The binder covered a largely hydrophobic patch on bifunctional chorismate mutase/prephenate dehydratase, where a helix lies beside the strands of a sheet and their connecting loops.

Target sequence: MTDPNNTIAFQGEPGAYSHLACKEAYPDMEPLPCSSFEEAFAVAENRQARLAMIPIENSLGGRVADIHHLLPRSRAYIVAEHFQAVKHCLLAPRGARLDQVKTISSHPQALAQCRNLIQELGVRAIARPDTAGAAREVAEAGDPTAAAIASSLAGETYGLDVLRERIEDRLGNTTRFVVMSATRVEPDPRDGPCMTAIFFQVRSVPAALYKALGGFATNGVNITKLESYLSDENFKVAQFYAEFEGHPAEKPVDHALEELQYFSTRLKVLGVFPASPVRARD

Starting binder sequence: SPEPTEEELEAMAEAAREAARKGEKVSWESVKEFSEAMAKVKDPRLMEKAYELFVELFLLALSS

Predicted structure:
């Protein structure tokens, strides 16, 4: 039935924002819901799915999911990125009216992002494990006084009416995803701007980190993301995830990576992928 | 030399943030000075914080 070569895995229930990301970025592929990030990575690594859609950061809140221990250990590669607009909808059973609503349920983060509407309506907020599941529960109950905050896809998935669109307090809420594949696919640097993601590890010695990263400054390589991970119980090494503009085939990047490797106890290129057009909208 | 306090490390980072807010160049010398202060850190919780502050400082200097 489902062809693994036409399958993209995500963590979450049908109607989740990760599901929406799959449909928007890869409309011809079949989304595969996974119960955990570990499962989503595993199905891509084992080629039970061709791709996995993995959230990595949110424009309003930074790190989205605790996947930092999975990325460096994965046998899969980052082959693409996707910026997903998070546009919250107020969803209710068909025929429900806004003036009937007494409760609104969703994930705590979604509730916090829609505080103005909840205060305006004077309704009780109910925390649930996720947005899509809250929408599913509202649909199953059929109670016109209970609404959920979720994506428009959740509304379609569970047959709910959209009472309000774009109810988030701040505009521009986006979640950035990385797309994982067991097949390493690198863009041709001549086809457009590229991003590179790496994992590296340095000894905890004076100036080691400063020296390790110095090549990026001297070669003019722009680092767009740099995060430290404290995972070494011995406290003798520090681990980092970084993303930067460029392709390792370009001399400035090659030189920066050579310098980084010289001062690193471990360096792994996690992927090279096309830069999203969203990054260039200025 | 004594181990730096969290307040001392945070103050170094705040000085760089302030320079960046004013449109001033965040110097590579201040990043180097921070890394030297980090070398004195022994407490694992403080070291975790120090790496987070270093990352911020490095990015401010790189982008300025």

In the starting model, the binder's second and third helices lay against the target helix around Leu209 and Tyr210, and the third also reached the strands carrying Leu226 and Phe240. Below, residues numbered above 200 belong to the target and all others to the binder. Each step edited the parent sequence, meaning the best design so far, and was compared with it. All structures were modeled, so every effect on binding is a prediction rather than a measurement.

## Step 1: Lys32Ser and Phe54Ala

Lys32, in the second helix, rested on the target's Tyr210, while Phe54, in the third, touched Leu209 and Tyr210. For the variant with Lys32Ser and Phe54Ala, the predicted strength of binding shrank sharply, and no reliable pose emerged. Both edits shortened side chains around the same tyrosine, probably removing hydrophobic packing, though their effects could not be separated.

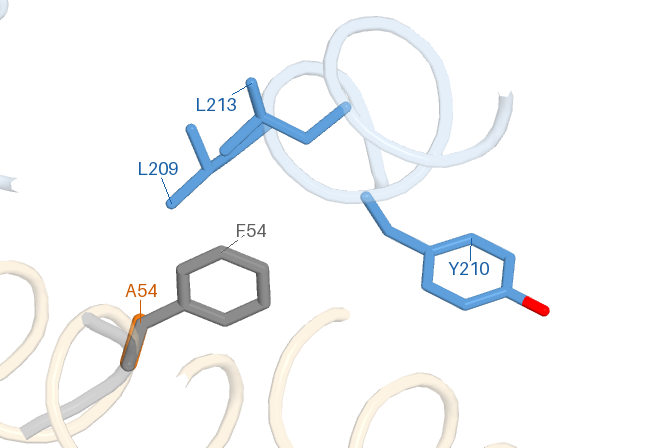
Phe54Ala beside Leu209, Tyr210 and Leu213, with the old side chain in gray, the new one in orange and target residues in blue. These views use one predicted model apiece and draw its polar contacts as dashes; the text counts only contacts that most of the models share.

## Step 2: Val55Ile

Val55, midway along the third helix, sat against Leu226 and Phe240 on the target's sheet. When Val55Ile was applied, modeled binding strengthened. Isoleucine kept Leu226 and touched Glu227 in place of Phe240. Its extra carbon may have fitted the strand better in this pose. The edit entered the parent sequence.

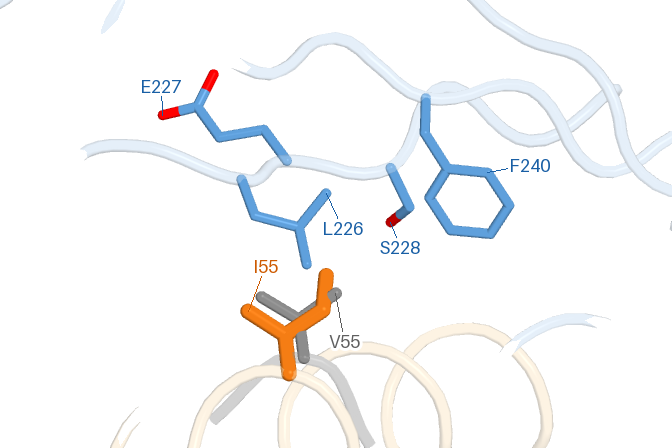
Val55Ile near Leu226, Glu227, Ser228 and Phe240.

## Step 3: Asp43Val, Phe58Met and Leu62Ile

Asp43 lay in a loop without lasting target contact. In the third helix, Phe58 met Leu213, and Leu62 met Ala217, Asn222 and Ile223. With Asp43Val, Phe58Met and Leu62Ile introduced, binding was predicted to weaken greatly. The binder could not be placed with confidence, so the cause stayed open. Isoleucine branches closer to the backbone than leucine and may have fitted poorly, or losing the aspartate may have unsettled the start of the helix.

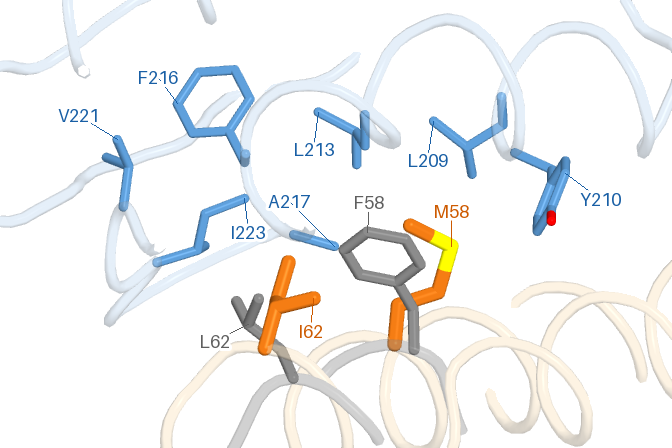
Leu62Ile and Phe58Met near Leu213, Phe216, Ala217 and Ile223.

## Step 4: Ser35Glu and Phe58Leu

Ser35, in the second helix, lay against Tyr210, and Phe58 against Leu213. For the variant with Ser35Glu and Phe58Leu, computed binding strength fell steeply, leaving no dependable model of the complex. A longer, charged residue at position 35 might have been hard to bury beside the tyrosine, but this step alone could not assign the loss to either edit.

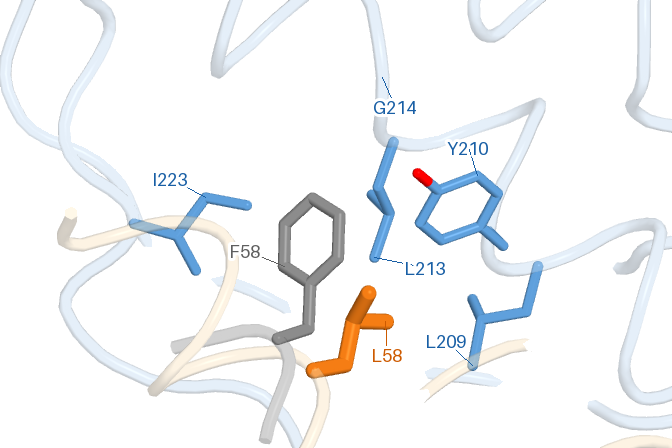
Phe58Leu near Leu209, Tyr210 and Leu213.

## Step 5: Met38Phe and Tyr51Phe

Met38, in the second helix, had no consistent partner on the target. Tyr51, in the third, nestled against Leu209, Ala238 and Phe240. When Met38Phe and Tyr51Phe were applied, the predicted interaction became far weaker, and the pose was uncertain. The edits added a ring and removed a hydroxyl, but the parent's contacts did not explain the loss.

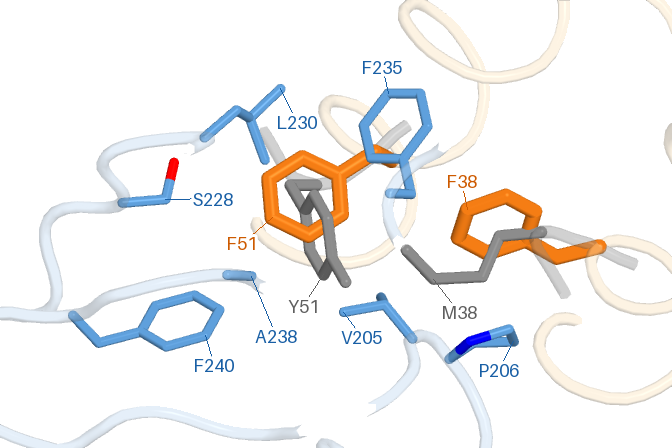
Tyr51Phe and Met38Phe near Val205, Pro206, Phe235, Ala238 and Phe240.

## Step 6: Lys42Gln, Phe58Arg and Leu59Tyr

Lys42 was a loop residue without a steady contact, while the neighbors Phe58 and Leu59 touched Leu213 and Ile223, respectively. Introducing Lys42Gln, Phe58Arg and Leu59Tyr was expected to weaken binding severely. No convincing pose was found. Arginine would have brought a charge into hydrophobic surroundings, a plausible penalty, and the bulkier tyrosine may have added crowding.

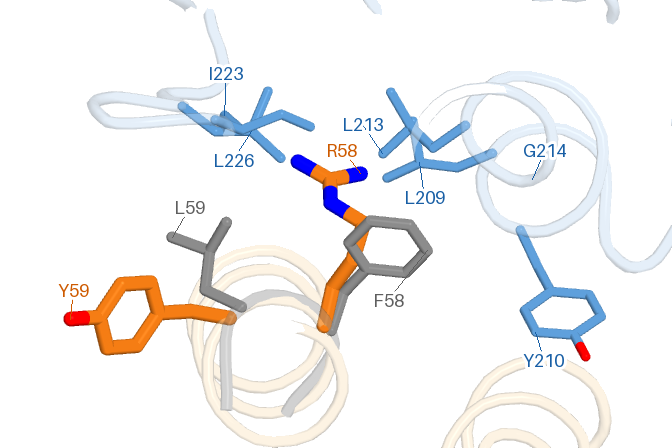
Phe58Arg and Leu59Tyr near Leu213, Ile223 and Leu226, with the variant laid onto the earlier design's pose.

## Step 7: Ser35Met, Lys42Gln and Tyr51Phe

Ser35 still adjoined Tyr210, Lys42 had no regular partner, and Tyr51 touched Leu209, Ala238 and Phe240. For the variant with Ser35Met, Lys42Gln and Tyr51Phe, predicted binding strength dropped far below the parent's, with no trustworthy placement. A second long replacement for Ser35, this time uncharged, hinted at limited room there. However, both companion edits had also appeared in poorly scoring variants.

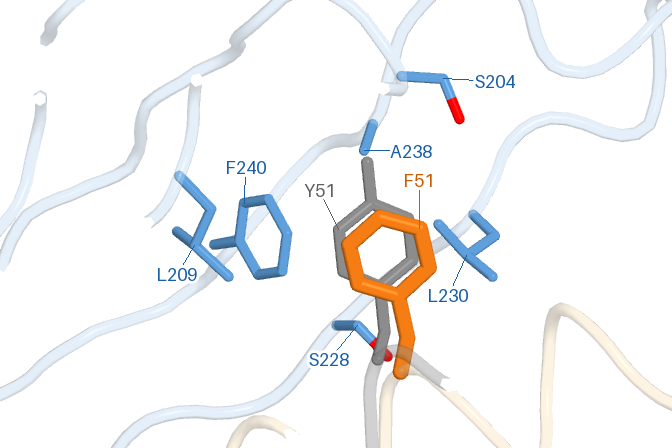
Tyr51Phe near Leu209, Ser228, Ala238 and Phe240.

## Step 8: Glu48Lys

Glu48, early in the third helix, leaned on the target's Leu230. When Glu48Lys was applied, modeled binding persisted at about the same level. Lysine kept Leu230 and reached Phe235, while Ile55 gained contact with Ser228. Reversing the charge mattered little, perhaps because either residue could lay its carbon chain on the target and leave its charged tip in water. The parent sequence stayed as it was.

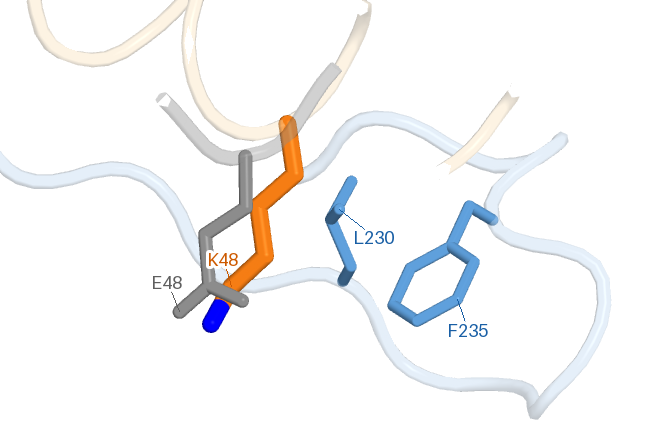
Glu48Lys beside Leu230 and Phe235.

## Step 9: Val31Thr, Phe54Tyr and Ile55Leu

Val31, in the second helix, touched Tyr210. Phe54 met Leu209 and Tyr210, and Ile55 met Leu226 and Glu227. Once Val31Thr, Phe54Tyr and Ile55Leu were introduced, binding was predicted to be much weaker, and the model settled on no clear pose. Two edits added hydroxyls to nonpolar contacts, which can be costly without hydrogen-bond partners. The changed branching at position 55 could also have contributed.

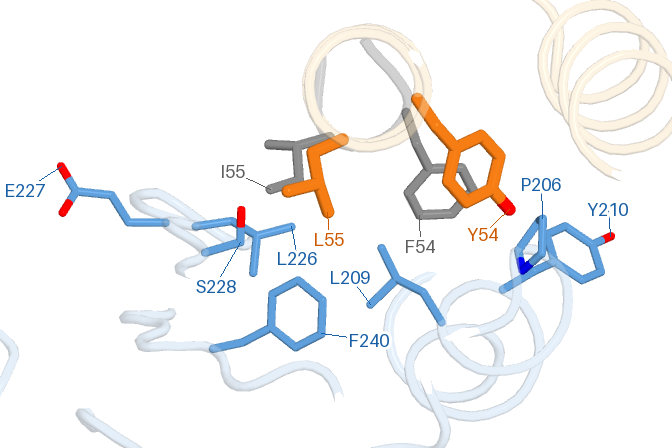
Ile55Leu and Phe54Tyr near Leu209, Tyr210, Leu226 and Glu227.

## Step 10: Met38Phe, Glu48Lys and Phe58Leu

Met38 lacked a stable contact, Glu48 touched Leu230, and Phe58 touched Leu213. For the variant with Met38Phe, Glu48Lys and Phe58Leu, the predicted strength of binding grew, and all three edits joined the parent sequence.

The pose shifted. Phe38 covered Val205 and Pro206, Leu58 fitted among Leu209, Leu213 and Leu226, and Lys48 only grazed Phe235. Trp28 extended its contacts to Tyr210, Leu213 and Gly214, while Ala39 eased away from Pro206 and Tyr51 left Leu209 and Ala238. A smaller residue at 58 and a ring at 38 may together have let the helices settle differently. Neither edit was isolated, and each had appeared in a much poorer variant, so their value seemed to depend on the accompanying edits.

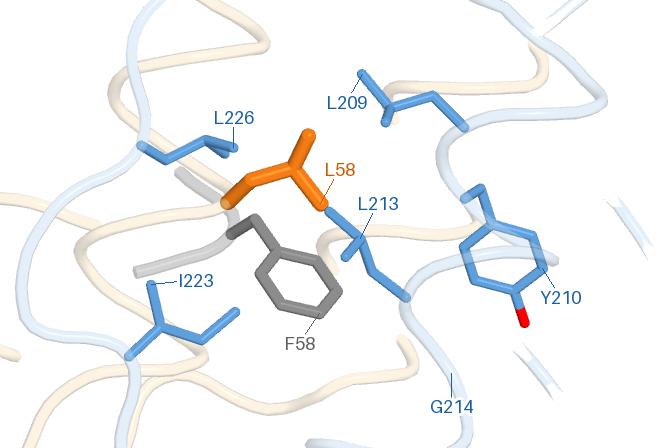
Phe58Leu among Leu209, Leu213 and Leu226.

## Step 11: Trp28Ser and Ala39Arg

Trp28, in the second helix, now spread across Tyr210, Leu213, Gly214 and Ala217, while Ala39 merely brushed Pro206. When Trp28Ser and Ala39Arg were applied, computed binding weakened drastically, and no credible pose remained. Glycine and alanine leave a shallow hollow on a helix, which a broad ring can cover and serine cannot. That was a likely cause, although the bulky arginine may have shared the blame.

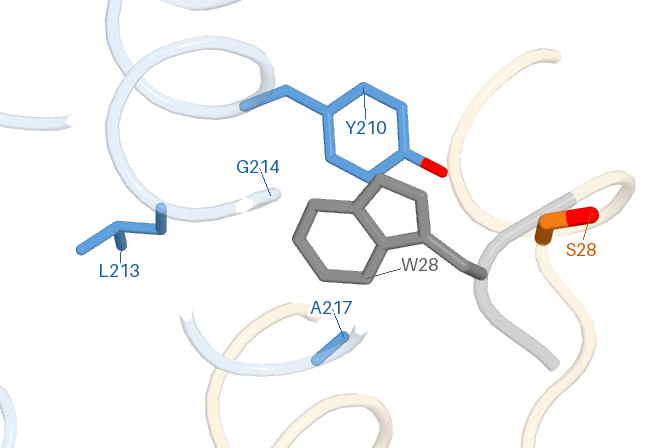
Trp28Ser facing Tyr210, Leu213, Gly214 and Ala217.

## Step 12: Trp28Val and Ser35Trp

Trp28 covered the same hollow, and Ser35 both touched Tyr210 and hydrogen-bonded to the backbone of Pro206. Introducing Trp28Val and Ser35Trp was predicted to reduce binding greatly, and the binder's position became unclear. Valine, though hydrophobic, probably could not span the area that tryptophan had covered. A large ring at 35 would also have given up the serine's hydrogen bond and may have crowded the helices.

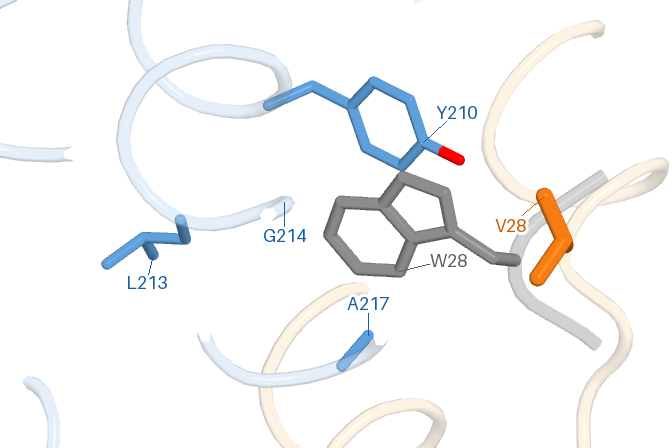
Trp28Val facing Tyr210, Leu213, Gly214 and Ala217.

## Step 13: Tyr51Phe and Ile55Val

In the shifted pose, Tyr51 touched Val205, Ser228, Phe235 and Phe240 and hydrogen-bonded to Ser228. Ile55 lay on Leu226 and Phe240. For the variant with Tyr51Phe and Ile55Val, modeled binding strength rose, and both edits were carried forward.

Phe51 gave up the hydrogen bond but kept those neighbors and added Ala238. Val55 retained only Leu226, and Phe54 lost contact with Val205. Trimming both side chains may have let the ring seat more snugly. Tyr51Phe had accompanied large predicted losses in steps 5 and 7, and isoleucine had beaten valine in step 2, so these preferences apparently depended on the pose and the surrounding sequence.

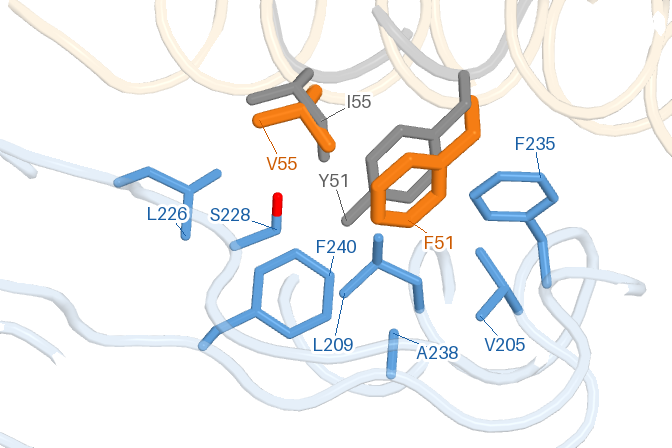
Tyr51Phe and Ile55Val near Val205, Leu226, Ser228, Phe235, Ala238 and Phe240.

## Step 14: Val31Ala, Phe38Leu and Phe51Tyr

Val31 touched Tyr210, Phe38 covered Val205 and Pro206, and Phe51 sat among Val205, Ser228, Phe235, Ala238 and Phe240. When Val31Ala, Phe38Leu and Phe51Tyr were applied, predicted binding weakened, and the parent sequence was retained.

Ala31 still reached Tyr210, but Leu38 held only Pro206. Tyr51 kept Ala238 and Phe240 while trading its other partners for Leu209 and Leu230. Leu59 gained Leu226, but Lys48 lost Phe235, Phe54 lost Tyr210, and Leu58 lost Leu213. The edits together seemed to loosen packing along the target helix.

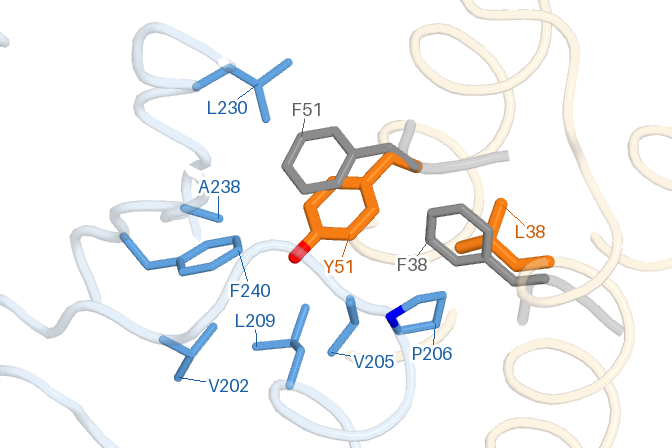
Phe51Tyr and Phe38Leu near Val205, Pro206, Leu209, Leu230, Ala238 and Phe240.

## The resulting design

The best design came from step 13 and differed from the start by Met38Phe, Glu48Lys, Tyr51Phe and Phe58Leu, with position 55 back at valine. Its interface was modeled with confidence, and its predicted binding was far stronger than the starting binder's.

Final binder sequence: SPEPTEEELEAMAEAAREAARKGEKVSWESVKEFSEAFAKVKDPRLMKKAFELFVELLLLALSS

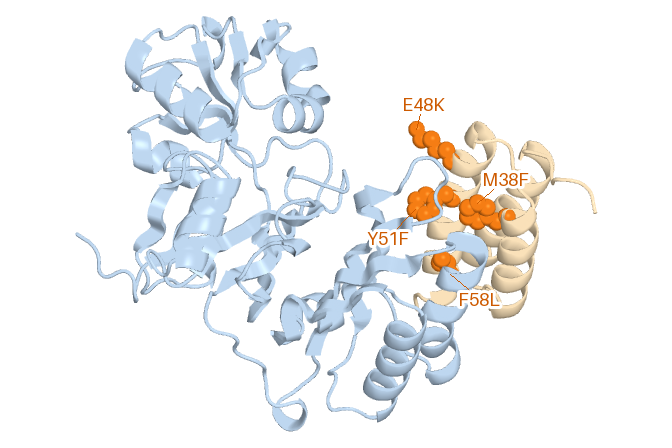
The whole final complex, with the target in pale blue, the binder in pale orange and side chains that differ from the start as orange spheres.

The predictions favored broad hydrophobic coverage of the target helix and adjoining sheet. Aromatic rings carried much of it: Trp28 over Gly214 and Ala217, Phe38 on Val205 and Pro206, Phe54 against Leu209 and Tyr210, and Phe51 beside Phe235, Ala238 and Phe240. Compact aliphatic side chains filled in the rest, with Val31 on Tyr210, Val55 on Leu226, Leu58 between helix and strand, and Leu59 and Leu62 around Ile223. The small Ser35 hydrogen-bonded to the backbone of Pro206, while the backbones of Leu62 and Ser64 bonded to Ile223 and Asn222. Position 48 tolerated either charge.

The models disfavored variants that shrank Trp28, enlarged Ser35, replaced Phe54 or put a charge at 58. Those changes always came with other edits, so they were warnings rather than isolated effects. Positions 38, 51, 55 and 58 were best judged together, since the side chain favored at each appeared to depend on the rest of the interface.